Scientist: The target is a VapC toxin family PIN domain ribonuclease from Phreatobacter: MDAIDTNILVRIIIRDDEDMYRRAAAALSQGPVLVPTTVLLEAEWVLRGRYGLDRDAIADSLTAFLGLPQVETQTPDAIHSALKLMRAGIDFADALHLSTAAPARRFVTLDVPLARRAQRLATPTPVSLA

The starting minibinder has 85 residues: GEEERERAMAKLIESVDLDDDEFERAYEELAAVSGGDDDGRERAARLRRYLVEAKEKFRRYAEKGFPDLDEDRFARIVIAIFLAR

Co-folded model of the target and the binder:
């Protein structure tokens, strides 16, 4: 099983270069592919910062890509939980941290707005303000 | 035009749960509007299986309450990726 990088994912989602899109699609056709968690984090940052996609568009694009039959992730339930938290207003990096923090008993933060948002949401790991 | 392509895409998505002949006809309509290859019975069958598998995977996560993405929009993305290869 091959792993894919951020550029493959971004070319599929953005499709701003038809030749690169076809090469990325061909790479996805060779068999099962793994998307590393760090690649998902980078992809969100690139889509938001470089391509100006809004929160819902990024969440939709990543959800659809992860739904492809040949696409695997290291922690699929945690990744989808992170996407749900992002749609609810939590930055994706924080959402990933919260959703991949098992087996920690709590997630400790200095970020007051994050702690307050997490208290209103059913987060996979309880959040404590330091 | 874009409206014809969209109508053909909608038919393709609706036909995925029908028999192979219905799906193949919808596939050929989409290919004709998009300027694609008309001789695609085997390719249509591969797309149908791929789309069925993708929808089953999507529904498993939907049952857990995760995706907010419309299944119709999801299917359109899956088809677009398949057709690009």
């Amino acid at each position: 099983m091959d792993a894919i990088d951020t550029n493959i994912l971004v070319r599929i989602i953005i499709r701003d270069d038809e030749d690169m899109y076809r090469r990325a699609a061909a790479a996805l056709s060779q068999g099962p592919v793994l998307v590393p968690t760090t690649v998902l984090l980078e992809a969100e940052w690139v889509l938001r910062g470089r391509y100006g996609l809004d929160r819902d568009a990024i969440a939709d694009s990543l959800t659809a890509f992860l739904g492809l039959p040949q696409v695997e992730t290291q922690t699929p339930d945690a990744i989808h939980s992170a996407l749900k938290l992002m749609r609810a207003g939590i930055d994706f990096a924080d959402a990933l941290h919260l959703s991949t923090a098992a087996p920690a008993r709590r997630f400790v933060t200095l970020d007051v707005p994050l702690a307050r948002r997490a208290q209103r949401l059913a987060t996979p790991t309880p959040v404590s303000l330091a | 035009g874009e409206e014809e392509r969209e109508r053909a895409m909608a038919k393709l998505i609706e036909s995925v749960d029908l028999d192979d002949d219905e799906f193949e006809r919808a596939y050929e309509e989409l290919a004709a509007v998009s300027g694609g290859d008309d001789d695609g019975r085997e390719r249509a069958a591969r797309l149908r299986r791929y789309l069925v598998e993708a929808k089953e995977k999507f529904r498993r996560y939907a049952e857990k309450g995760f995706p907010d993405l419309d299944e119709d929009r999801f299917a359109r993305i899956v088809i677009a990726i398949f057709l690009a290869r």

Where does it sit?

Colleague: Its third and fourth helices and their connecting loop cover target residues D60 to V71, reaching the target's P76 to R87 on one side and I12, Y21 and S29 on the other. All structures and outcomes here are computed, with no experimental backing.

Scientist: Is the first step, K64->E, F66->M and I81->L, likely to hurt the interaction?

Colleague: Yes, the predicted loss is large. Glutamate puts a like charge where K64 pairs with target D77, methionine removes a ring against target H80, and leucine reshapes the contact with target I12 and L68. Any could be responsible.

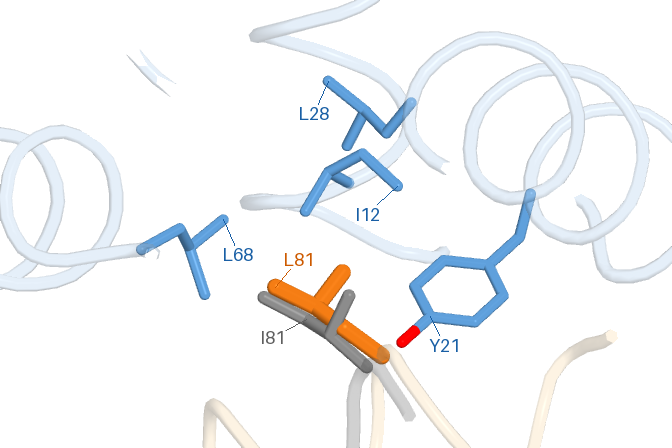
I81->L near target I12, Y21 and L68, with the old side chain gray, the new orange and target residues blue. Each close-up shows one of several predicted models, with close polar atoms joined by dashes; the description keeps to bonds found in a majority of the models.

Scientist: Is Y50->F likely to harm binding?

Colleague: Yes, severely, with no reliable pose predicted. In helix 3, Y50 lies against target L68, P69 and Q70 and hydrogen-bonds to Q70. Only the hydroxyl is removed, suggesting that polarity on this ring matters.

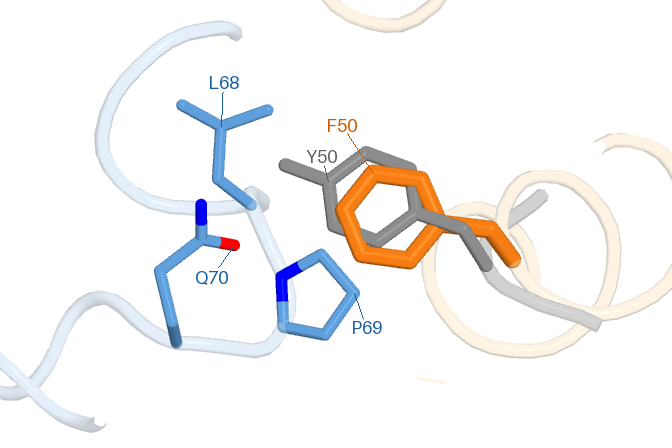
Y50->F beside target L68, P69 and Q70.

Scientist: With F66->Y, D68->P and R73->V as the only differences, would binding stay the same?

Colleague: No, it should increase, making this the running best. The loop's Y66 keeps an aromatic ring against target H80 and adds hydrogen bonds to target D77, including its backbone. P68 gives up contact with target R87, while V73 trades a salt bridge with target D60 for packing. The pose also shifts, so credit is hard to assign.

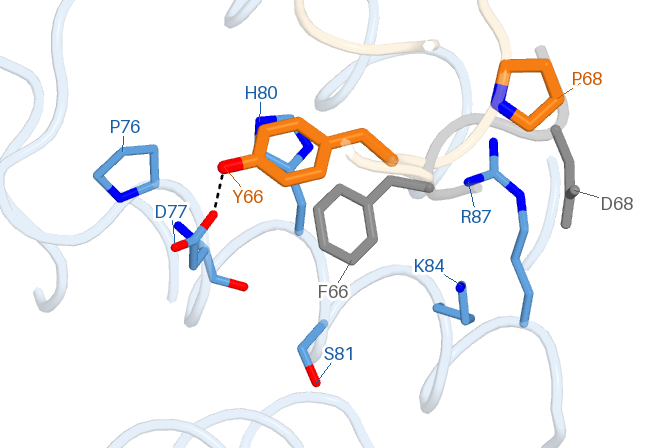
F66->Y and D68->P near target D77, H80 and R87.

Scientist: Say what L69->I does to the interaction.

Colleague: It is predicted to tighten it, and is kept. This loop residue now touches target T63 as well as A64. Branching nearer the backbone may fit that helix surface better.

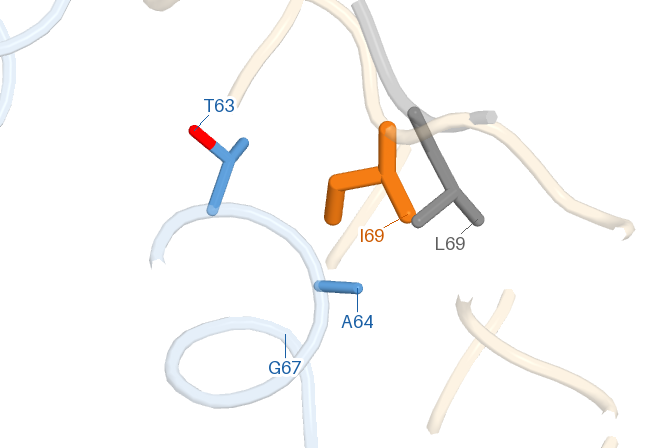
L69->I beside target T63, A64 and G67.

Scientist: What happens if we go with F74->Y?

Colleague: Predicted binding gets much weaker. In helix 4, F74 rests on target A64, G67 and L68. In this design, the added hydroxyl may be buried without reaching a partner.

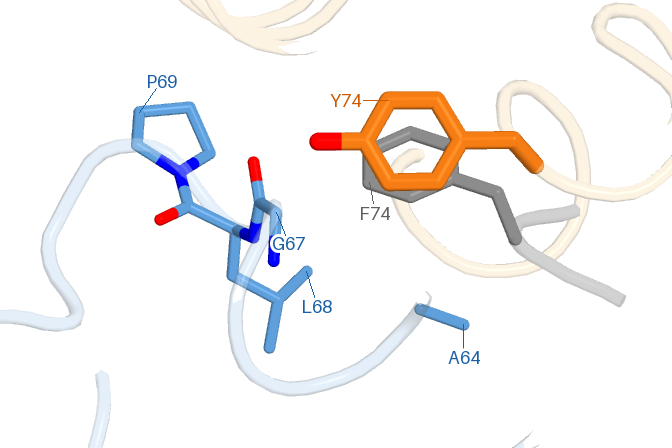
F74->Y beside target A64, G67 and L68.

Scientist: Would R5->K, Y50->D and A80->K hurt the interaction?

Colleague: Yes, badly, by the prediction. Position 5 stays positive near target R15, aspartate removes the ring on target P69, and lysine may crowd target I12 and Y21, where alanine fits. Their effects cannot be separated.

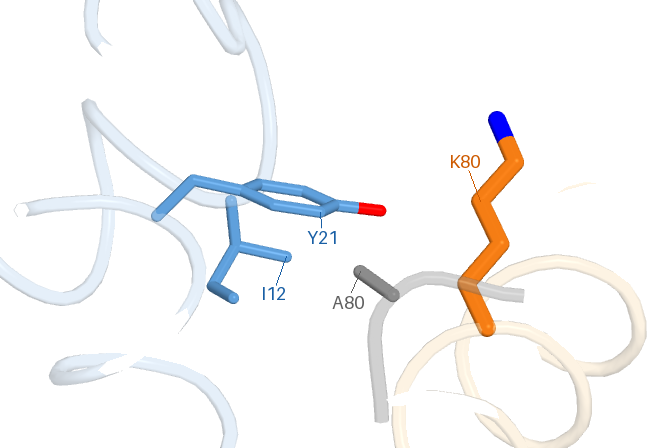
A80->K overlaid on the earlier pose, near target I12 and Y21.

Scientist: Are P67->N, F74->I and A84->K likely to be harmful?

Colleague: Yes, a steep drop is expected. P67 sits against target H80, L83 and K84, and F74 covers target G67, so both substitutions may spoil close packing. A84 only grazes target A25, though lysine needs more room.

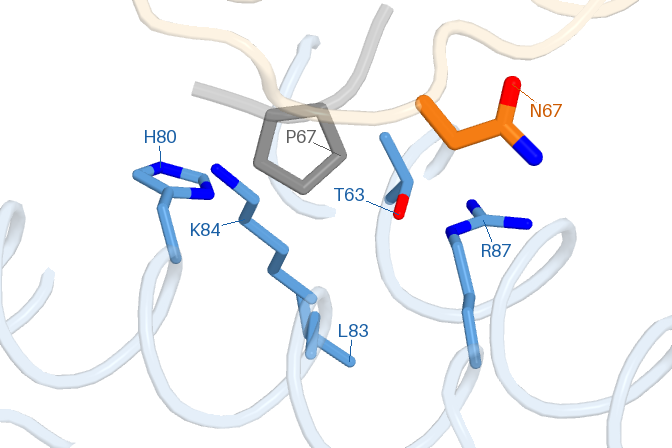
P67->N near target H80, L83 and K84.

Scientist: If only E2->K, Y61->D and I81->M differed from the running best, would binding hold?

Colleague: No, computed binding decreases. Position 2 loses its salt bridge to target R15, and position 61 loses both target H80 and a hydrogen bond to the target's L66 backbone. M81 still meets target L28 and L68, so the lost contacts seem the likelier cause.

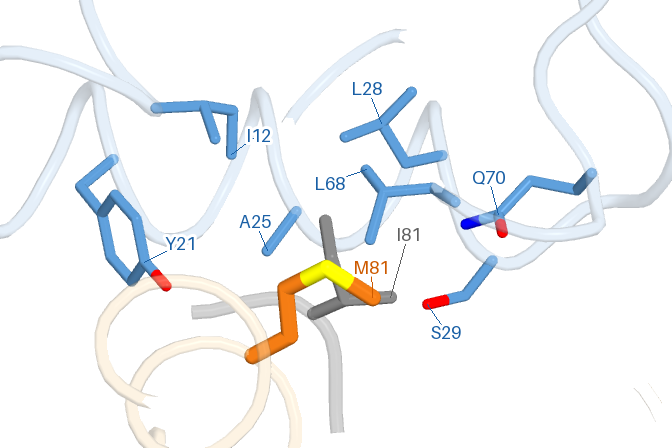
I81->M among target Y21, L28, S29 and L68.

Scientist: Say what Y50->H, E53->S and I77->G do.

Colleague: Nothing notable; predicted binding holds, and the running best stays. H50 keeps a polar ring on target P69 without bonding to Q70, so that bond appears dispensable here. S53 leaves target P69, and G77 sheds most of its hydrophobic packing. Gains elsewhere, including a salt bridge from K64 to target D77, may compensate.

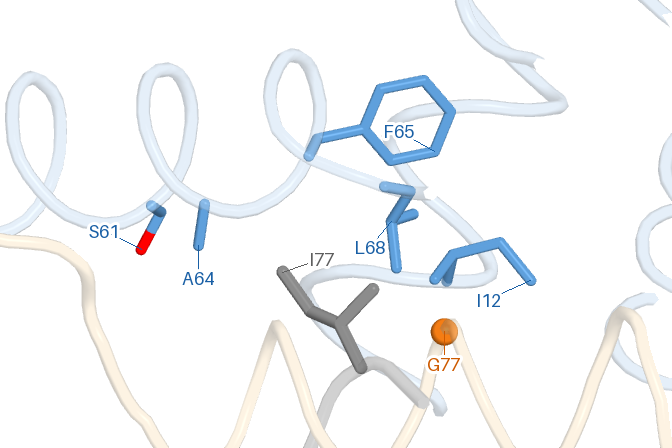
I77->G near target I12, A64, F65 and L68.

Scientist: What happens with Y50->L, Y66->N and V73->T?

Colleague: Modelled binding falls sharply. The rings against target P69 and H80 both disappear, and threonine adds polarity beside target D60 and A64. Lost aromatic packing is a plausible cause, but is not isolated.

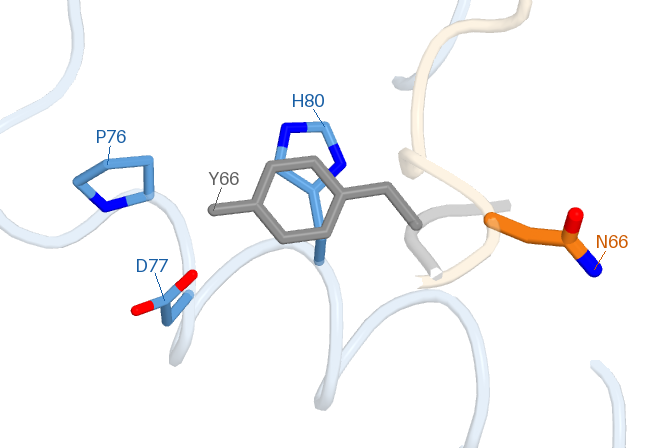
Y66->N overlaid on the earlier pose, near target P76, D77 and H80.

Scientist: Are D17->T, D70->N and I81->M likely to hurt?

Colleague: No, they are predicted to help, and all carry forward. In the loop, neutral N70 replaces a negative charge near target D60 with a hydrogen bond, plausibly relieving repulsion. M81 keeps its hydrophobic contacts while its backbone bond moves from target S29 to Y21. T17 makes no lasting contact. Since M81 also appears in a losing step, N70 is the more tempting explanation, though unproven.

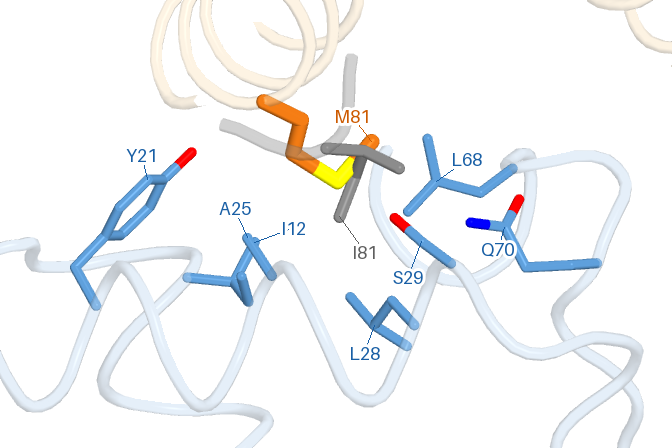
I81->M among target I12, Y21, L28 and S29.

Scientist: Is combining Y61->I, F74->R and A80->R likely to be harmful?

Colleague: Yes, the prediction is far worse. Isoleucine cannot reproduce tyrosine's hydrogen bond to the target's L66 backbone. The arginines bring bulk and charge beside target L68 and Y21, which probably suits those surfaces poorly.

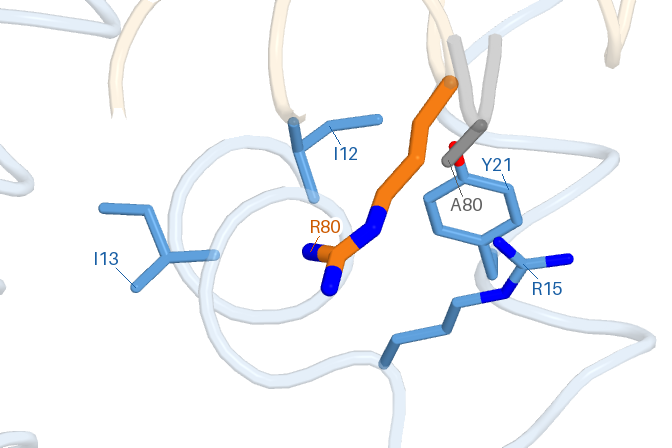
A80->R near target I12, R15 and Y21.

Scientist: With just D19->P, Y61->H and F74->Y changed, would binding remain the same?

Colleague: No, it is expected to increase, giving a new running best. Y74 lies across target A64, G67 and L68 and hydrogen-bonds to the G67 backbone. H61 only brushes target L66 and H80, and P19 has no stable contact. F74->Y fares badly alone earlier, so context matters. Perhaps the smaller H61, or the substitutions kept since, let the hydroxyl find its partner.

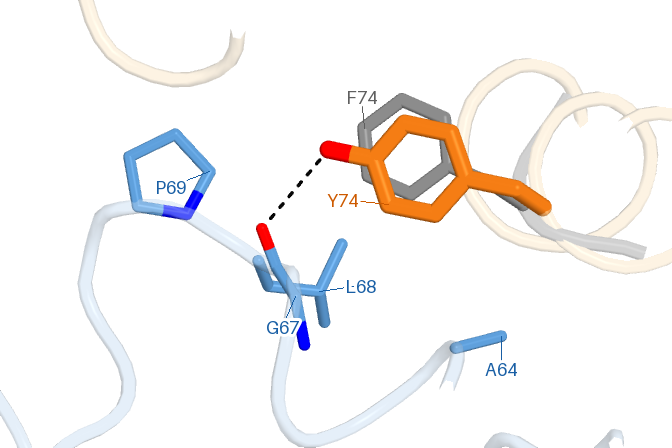
F74->Y beside target A64, G67, L68 and P69.

Scientist: Say what A54->I, N70->K and I77->V do to the interaction.

Colleague: They loosen it greatly in the prediction. Isoleucine may crowd target P69, lysine replaces the amide bonded to target D60, and valine shortens the reach toward target L68. Lysine could pair with that aspartate, and glycine is tolerated earlier at binder position 77, so crowding is my tentative guess.

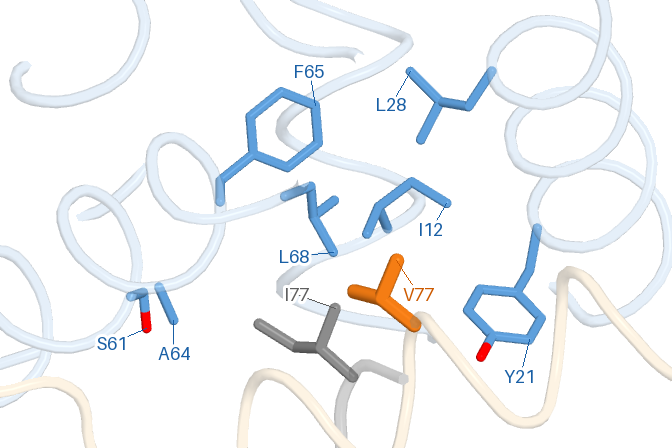
I77->V near target I12, F65 and L68.

Scientist: What happens with K57->I, Y66->L and A84->D?

Colleague: Expected binding becomes far weaker. K57 hydrogen-bonds to the target backbone at L66, L68 and V71, and Y66 to target D77; neither hydrocarbon side chain can do that. Aspartate also puts charge against target Y21. Each may contribute.

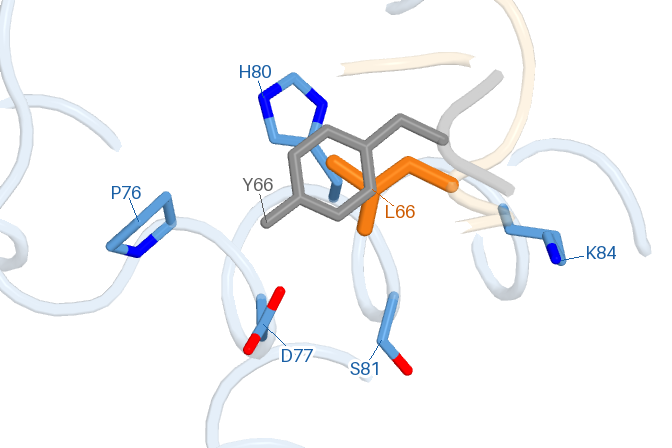
Y66->L overlaid on the earlier pose, near target P76, D77 and H80.

Scientist: Would Y50->A, K57->R and A80->I hurt?

Colleague: Yes, the computed loss is large. Alanine strips the ring from target P69 and Q70. Arginine keeps the charge but may not match lysine's fit against the target backbone, and isoleucine may be too bulky beside target Y21.

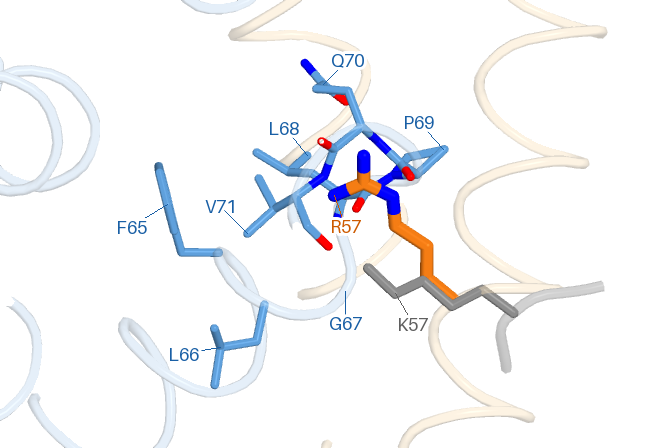
K57->R overlaid on the earlier pose, near target L66, L68 and V71.

Scientist: Which design is best overall?

Colleague: The one carrying D17->T, D19->P, Y61->H, F66->Y, D68->P, L69->I, D70->N, R73->V, F74->Y and I81->M. It is predicted to bind far better than the start, with a confidently modelled interface: GEEERERAMAKLIESVTLPDDEFERAYEELAAVSGGDDDGRERAARLRRYLVEAKEKFRRHAEKGYPPINEDVYARIVIAMFLAR

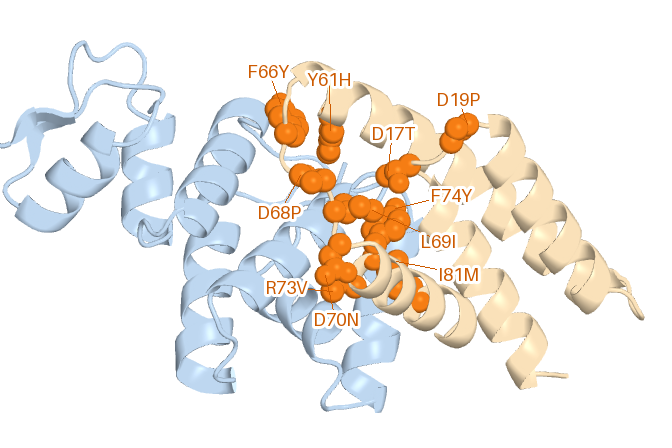
The final complex, with the target pale blue, the binder pale orange and substituted side chains as orange spheres.

Scientist: What does this target want from a binder?

Colleague: In helix 3, the predictions favor a polar ring at 50 and a small residue at 54 against target P69, plus lysine at 57 for the target backbone. In the loop, they favor tyrosine at 66 for target D77 and H80, proline at 67, isoleucine at 69, and a neutral amide at 70 beside target D60. In helix 4, they favor an aromatic at 74, hydrophobic packing from 81 onto target L68, and alanines at 80 and 84 against target Y21.

They disfavor removing the rings at 50, 66 or 74, replacing K57, and adding bulk or charge at the alanines, though most of that evidence comes from combined substitutions. Tyrosine at 74 appears to depend on surroundings that let it hydrogen-bond.